User: The target is a ParB N-terminal domain-containing protein from Actinomadura.

Target sequence: MRKAPIDTSQFIRLFLGRHVRAQLSPDLLGDPERGVEERFSTSRDVLGDLLTVWYATASGHQTEWNHPEAVTHTVRQASDVLKRWDRERRDTLDRLVRCFRAQDEPVQLVLPALALDDGRALILDGTHRAVAAYHAGVPVTALVYALRAPLSARMLPDLTHHLPRPGTPGGTL

Starting nanobody, numbered sequentially along the chain: DVQLQESGGGLVQAGGSLRLSCAASGSLSDYSVKGWWRQAPGKEREFVARIERDGTTFLADSVKGRFTISIDSAENTLALQMNRLKPEDTAVYYCFAGLFRAYWGQGTQVTVSS

Advisor: All structures and binding effects discussed here are predictions, not measurements.

User: What do the nanobody replacements V33I in CDR1 and G98D in CDR3 do together?

Advisor: Predicted binding is much weaker, so the starting design remains the parent. Val33 rests against the target's Asp118 and Gly119, which Gly98 only grazes. The variant has no reliable pose. Asp98 might be repelled by target Asp118, but its effect cannot be separated from that of the larger isoleucine.

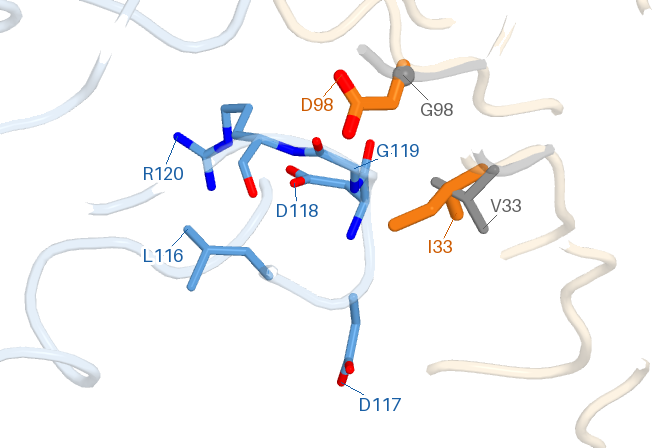
V33I and G98D overlaid on the parent's pose, with old side chains gray, new ones orange and target residues Leu116 to Arg120 blue. Only one of the repeated predictions is pictured each time, with dashes for its possible hydrogen bonds; only those that persist from model to model count as bonds in the text.

User: What about D54Q in CDR2?

Advisor: Predicted affinity decreases sharply. The parent's Asp54 forms a salt bridge with target Arg148. Glutamine is neutral, and losing that charge pair may be why the variant cannot be placed with confidence.

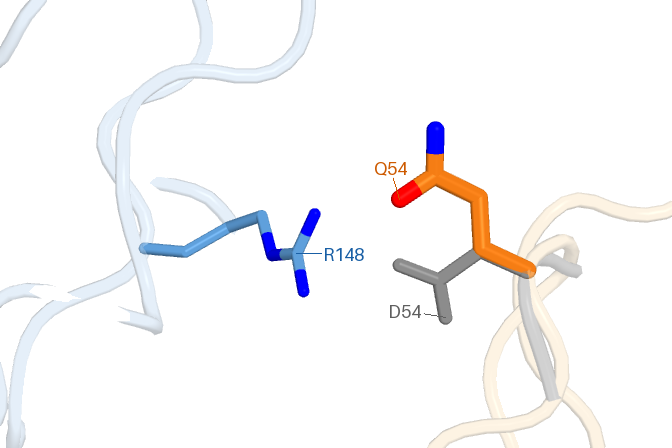
D54Q on the parent's pose, beside target Arg148.

User: And V33D, D54S and G98P together?

Advisor: They are predicted to be very damaging, and no dependable pose emerges. Serine gives up the charge facing target Arg148, Asp33 would bring an acid near target Asp118, and proline restricts the CDR3 backbone. Any of these could contribute.

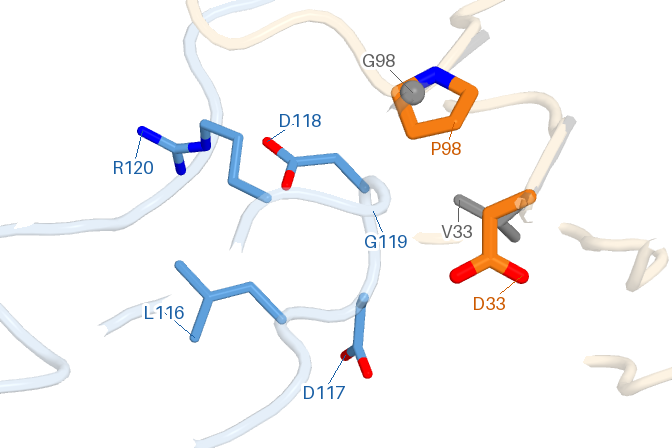
V33D and G98P on the parent's pose, with target Leu116 to Arg120.

User: How does F96L in CDR3 fare?

Advisor: Predicted affinity increases, and this variant becomes the parent. Leucine lies against target Asp118, as phenylalanine does. The pose shifts, and the binder's framework Arg45 loses its contacts with target Pro164 and Pro166. These changes do not explain the gain.

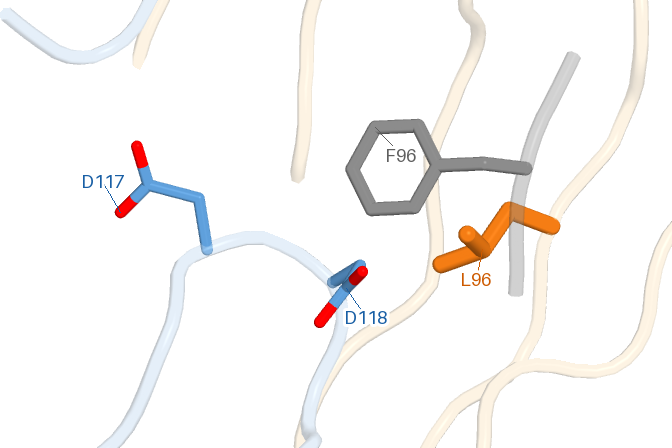
F96L beside target Asp117 and Asp118.

User: What if E52Y in CDR2 comes with G98A and the reversal L96F?

Advisor: Predicted binding is much stronger, and all three carry forward. Glu52's salt bridge with target Arg34 gives way to Tyr52 packing against target Glu37 and Arg148. A neutral ring may suit these oppositely charged neighbors better than an acid. Ala98 fits against target Gly119, and Phe96 keeps the Asp118 contact.

The pose moves again: binder Phe100 gains contacts with target Leu47 and Asp49, while binder Arg53 loses a salt bridge to Glu37. No single replacement can take the credit.

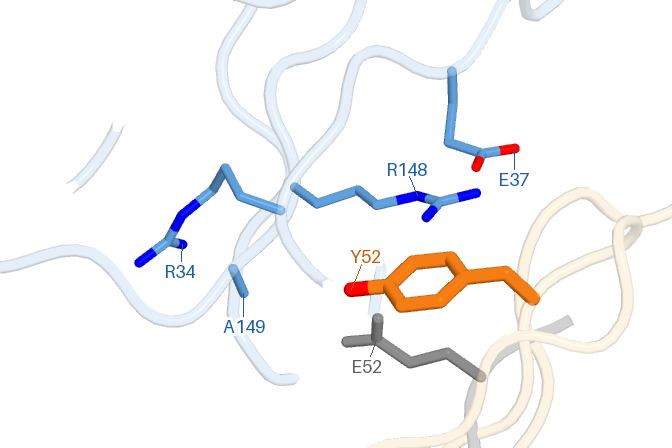
E52Y among target Arg34, Glu37, Arg148 and Ala149.

User: What happens with Y103G in CDR3?

Advisor: Predicted affinity is far lower than the new parent's. Tyr103 only brushes target Asp49, so its contacts hardly explain why the variant lacks a convincing pose. Glycine may loosen the loop.

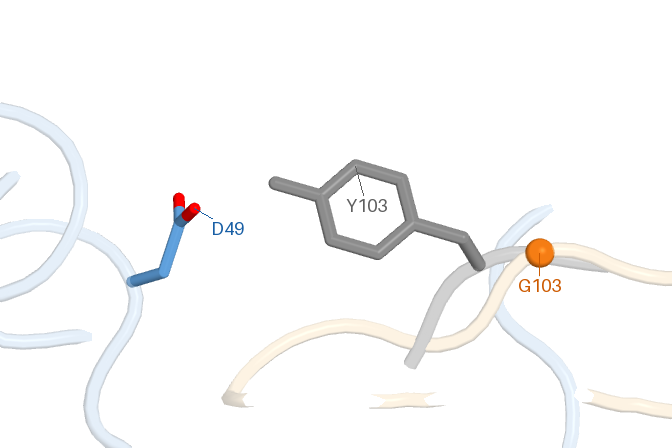
Y103G near target Asp49.

User: How about Y52L?

Advisor: This replacement is predicted to be strongly damaging. Leucine still touches target Arg148 but loses tyrosine's contact with Glu37, and binder Asp54 loses its salt bridge to Arg148. The ring seems both to span the two target residues and to support the neighboring charge pair.

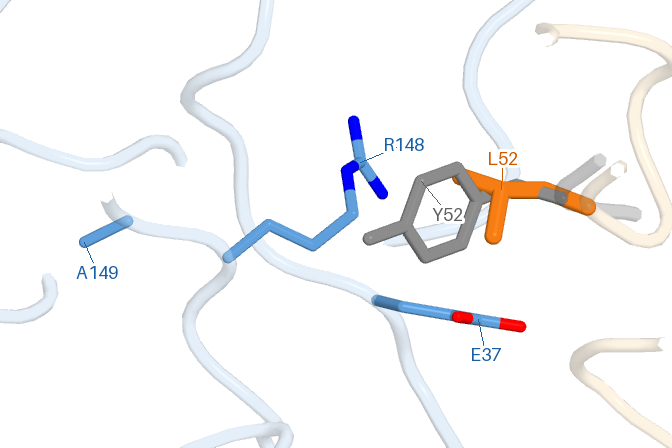
Y52L with target Glu37, Arg148 and Ala149.

User: What does R50I in CDR2 do?

Advisor: It makes predicted binding much weaker. The parent's Arg50 forms a salt bridge with target Asp117, and both touches Ala149 and hydrogen-bonds to its backbone. Isoleucine's side chain can make neither polar interaction, which probably explains the lack of a trustworthy pose.

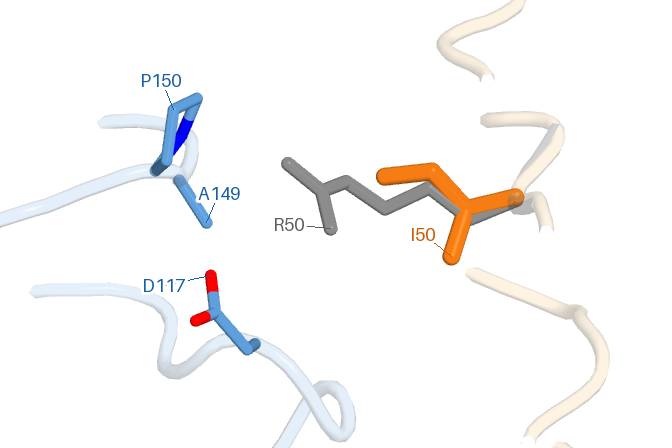
R50I on the parent's pose, with target Asp117, Ala149 and Pro150.

User: And F100L in CDR3?

Advisor: Predicted affinity decreases greatly. Phe100 sits in a largely hydrophobic site that includes target Val46, Leu47, Leu50, Ala142 and Val144, and makes a backbone hydrogen bond with Ala121. Leucine stays in the site but loses that bond and the contacts with Leu47, Asp49 and Ala142, suggesting it is too small. New salt bridges from binder Arg101 to target Asp45 and Asp49 do not make up the loss.

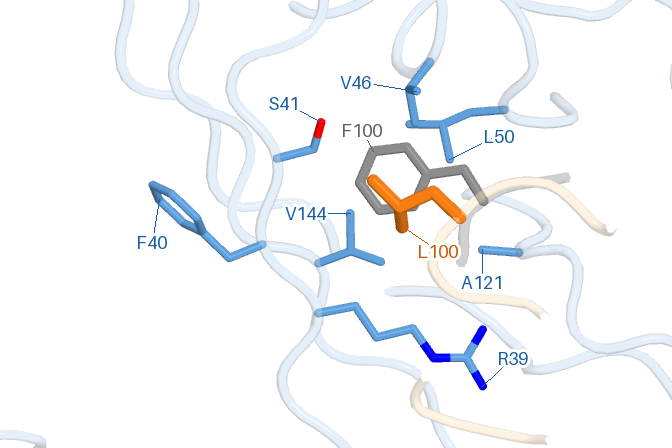
F100L among target residues including Arg39, Val46, Leu50, Ala121 and Val144.

User: What about Y52R with F58M, both in CDR2?

Advisor: The pair is predicted to be highly damaging. In the parent, Tyr52 meets target Glu37 and Arg148, and Phe58 meets target Pro150, but the variant's placement is uncertain. Repulsion between binder Arg52 and target Arg148 is plausible, as is a cost from losing either ring.

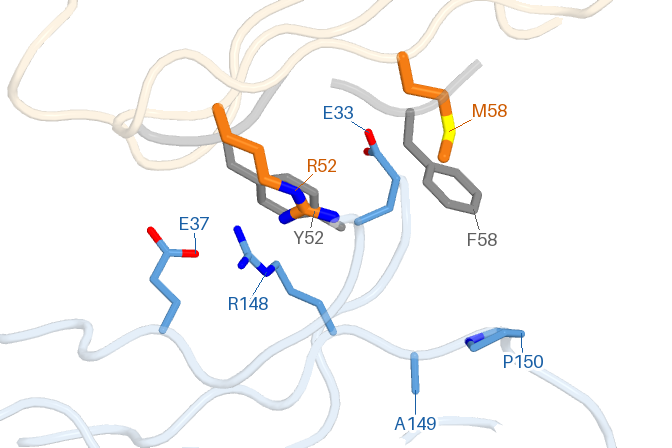
Y52R and F58M with target Glu33, Glu37 and Arg148 to Pro150.

User: How do T56S and T57V in CDR2 fare with L99M in CDR3?

Advisor: Predicted affinity is much lower. Thr56 leans on target Arg148, which serine scarcely reaches, and Val57 loses threonine's faint contact with target Glu33. Met99 keeps leucine's packing and backbone hydrogen bond with target Arg39. Reduced CDR2 contact may matter, though these small changes do not fully explain so large a drop.

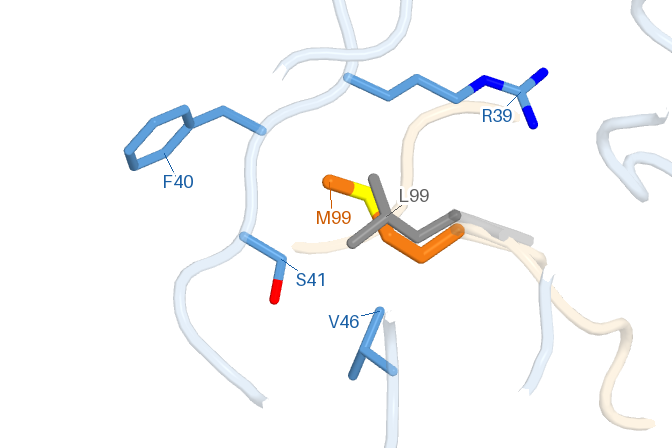
L99M beside target Arg39, Phe40, Ser41 and Val46.

User: And T56S with L99F and R101E in CDR3?

Advisor: Predicted binding is far weaker, with no well-defined pose. The parent's Arg101 lies against target Asp49, where glutamate would bring like charges together. A bulkier Phe99 beside target Arg39, or a smaller Ser56 beside target Arg148, could also hurt.

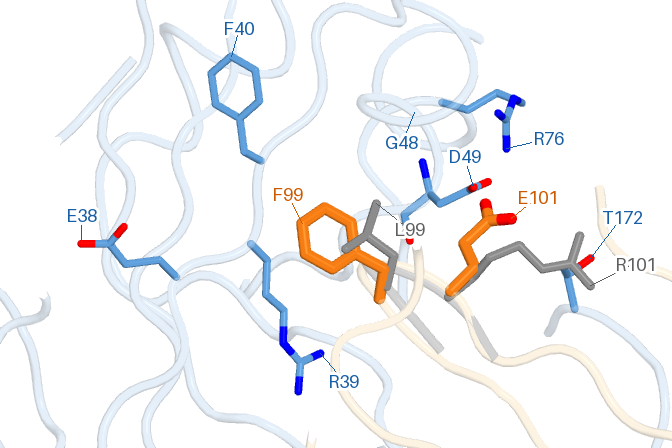
L99F and R101E on the parent's pose, with target residues including Arg39 and Asp49.

User: What comes of S32E in CDR1 with F96K?

Advisor: Predicted affinity decreases steeply. Binder Ser32 and Phe96 touch target Arg39 and Asp118, respectively. Both replacements offer a complementary charge, yet the variant finds no reliable pose. Size and packing may matter more than charge at one or both positions.

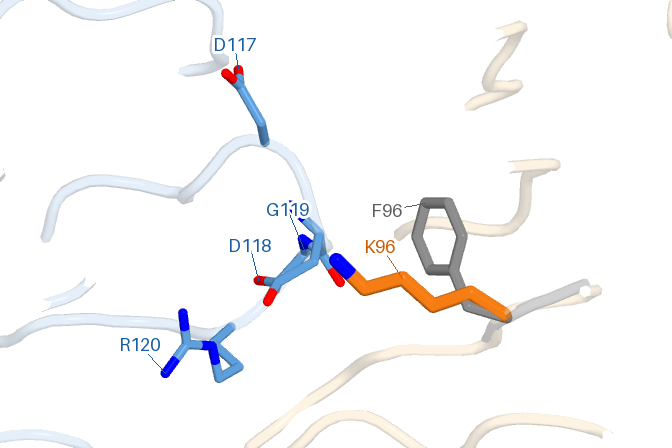
F96K on the parent's pose, beside target Asp117 to Arg120.

User: What about Y31F in CDR1 with T56Y?

Advisor: This pair is predicted to be advantageous, and the variant becomes the parent. Where Thr56 contacts only target Arg148, Tyr56 also reaches Glu33 and Arg34, plausibly because a broad ring can lie along these long side chains. Binder position 31 has no consistent target contact before or after. That points to Tyr56, although no variant separates the two replacements.

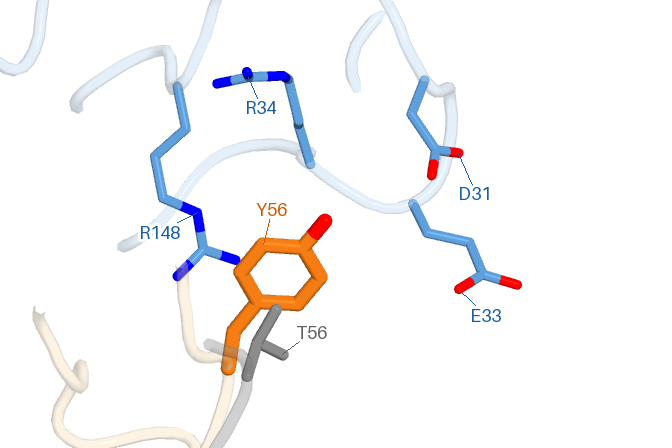
T56Y with target Asp31, Glu33, Arg34 and Arg148.

User: How does Y52N compare with that parent?

Advisor: Its predicted binding is much weaker. Asparagine hydrogen-bonds to target Glu37 but loses tyrosine's contact with Arg148. The binder also loses Arg50's salt bridge to target Asp117 and Ser32's hydrogen bond to target Arg39. A short polar side chain apparently cannot stand in for the ring.

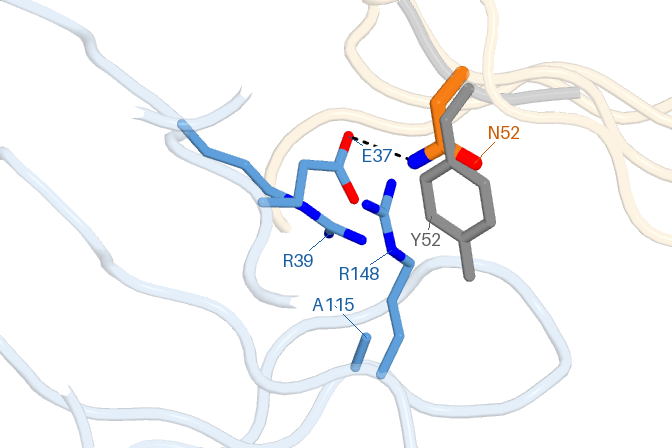
Y52N with target Glu37, Arg39, Ala115 and Arg148.

User: And R101H?

Advisor: It is predicted to be severely damaging, leaving the pose uncertain. Histidine is shorter than arginine and mostly neutral, so it is probably a poorer partner for target Asp49, against which binder Arg101 rests.

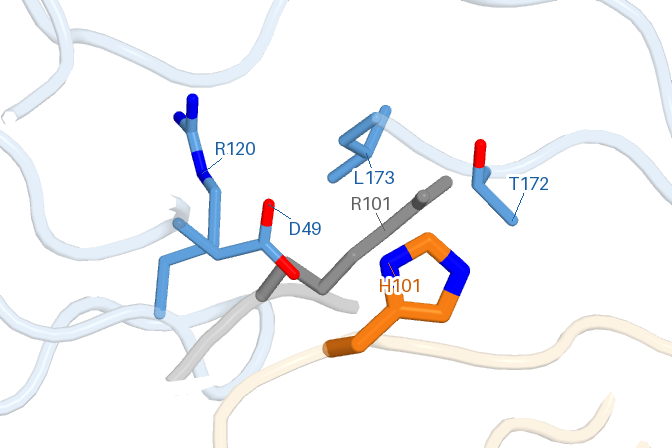
R101H near target Asp49, Arg120, Thr172 and Leu173.

User: Which design is best overall?

Advisor: The one carrying Y31F, E52Y, T56Y and G98A. Its predicted affinity is far higher than the starting design's, and its interface is modelled with confidence.

Its sequence: DVQLQESGGGLVQAGGSLRLSCAASGSLSDFSVKGWWRQAPGKEREFVARIYRDGYTFLADSVKGRFTISIDSAENTLALQMNRLKPEDTAVYYCFAALFRAYWGQGTQVTVSS

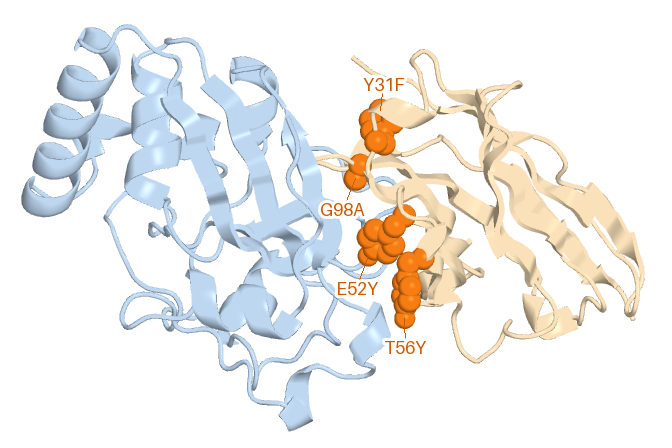
The final complex, with the target pale blue, the binder pale orange and side chains that differ from the start as orange spheres.

User: What does this target want from a binder?

Advisor: In CDR3, the predictions favor a large aromatic residue, Phe100, in the target's hydrophobic site around Val46 and Leu50, and a long, positive Arg101 beside target Asp49. Compact Val33 and Ala98 suit target Gly119, while binder position 96 accepts leucine or phenylalanine.

In CDR2, they favor tyrosines at 52 and 56 against the target's charged patch of Glu33, Arg34, Glu37 and Arg148, with salt bridges from binder Arg50 to target Asp117 and from binder Asp54 to target Arg148.

They argue against removing the binder's charges at 50, 54 or 101, or its rings at 52, 100 or 103. New charges near target Asp118 also look unfavorable, though that evidence comes only from combined replacements.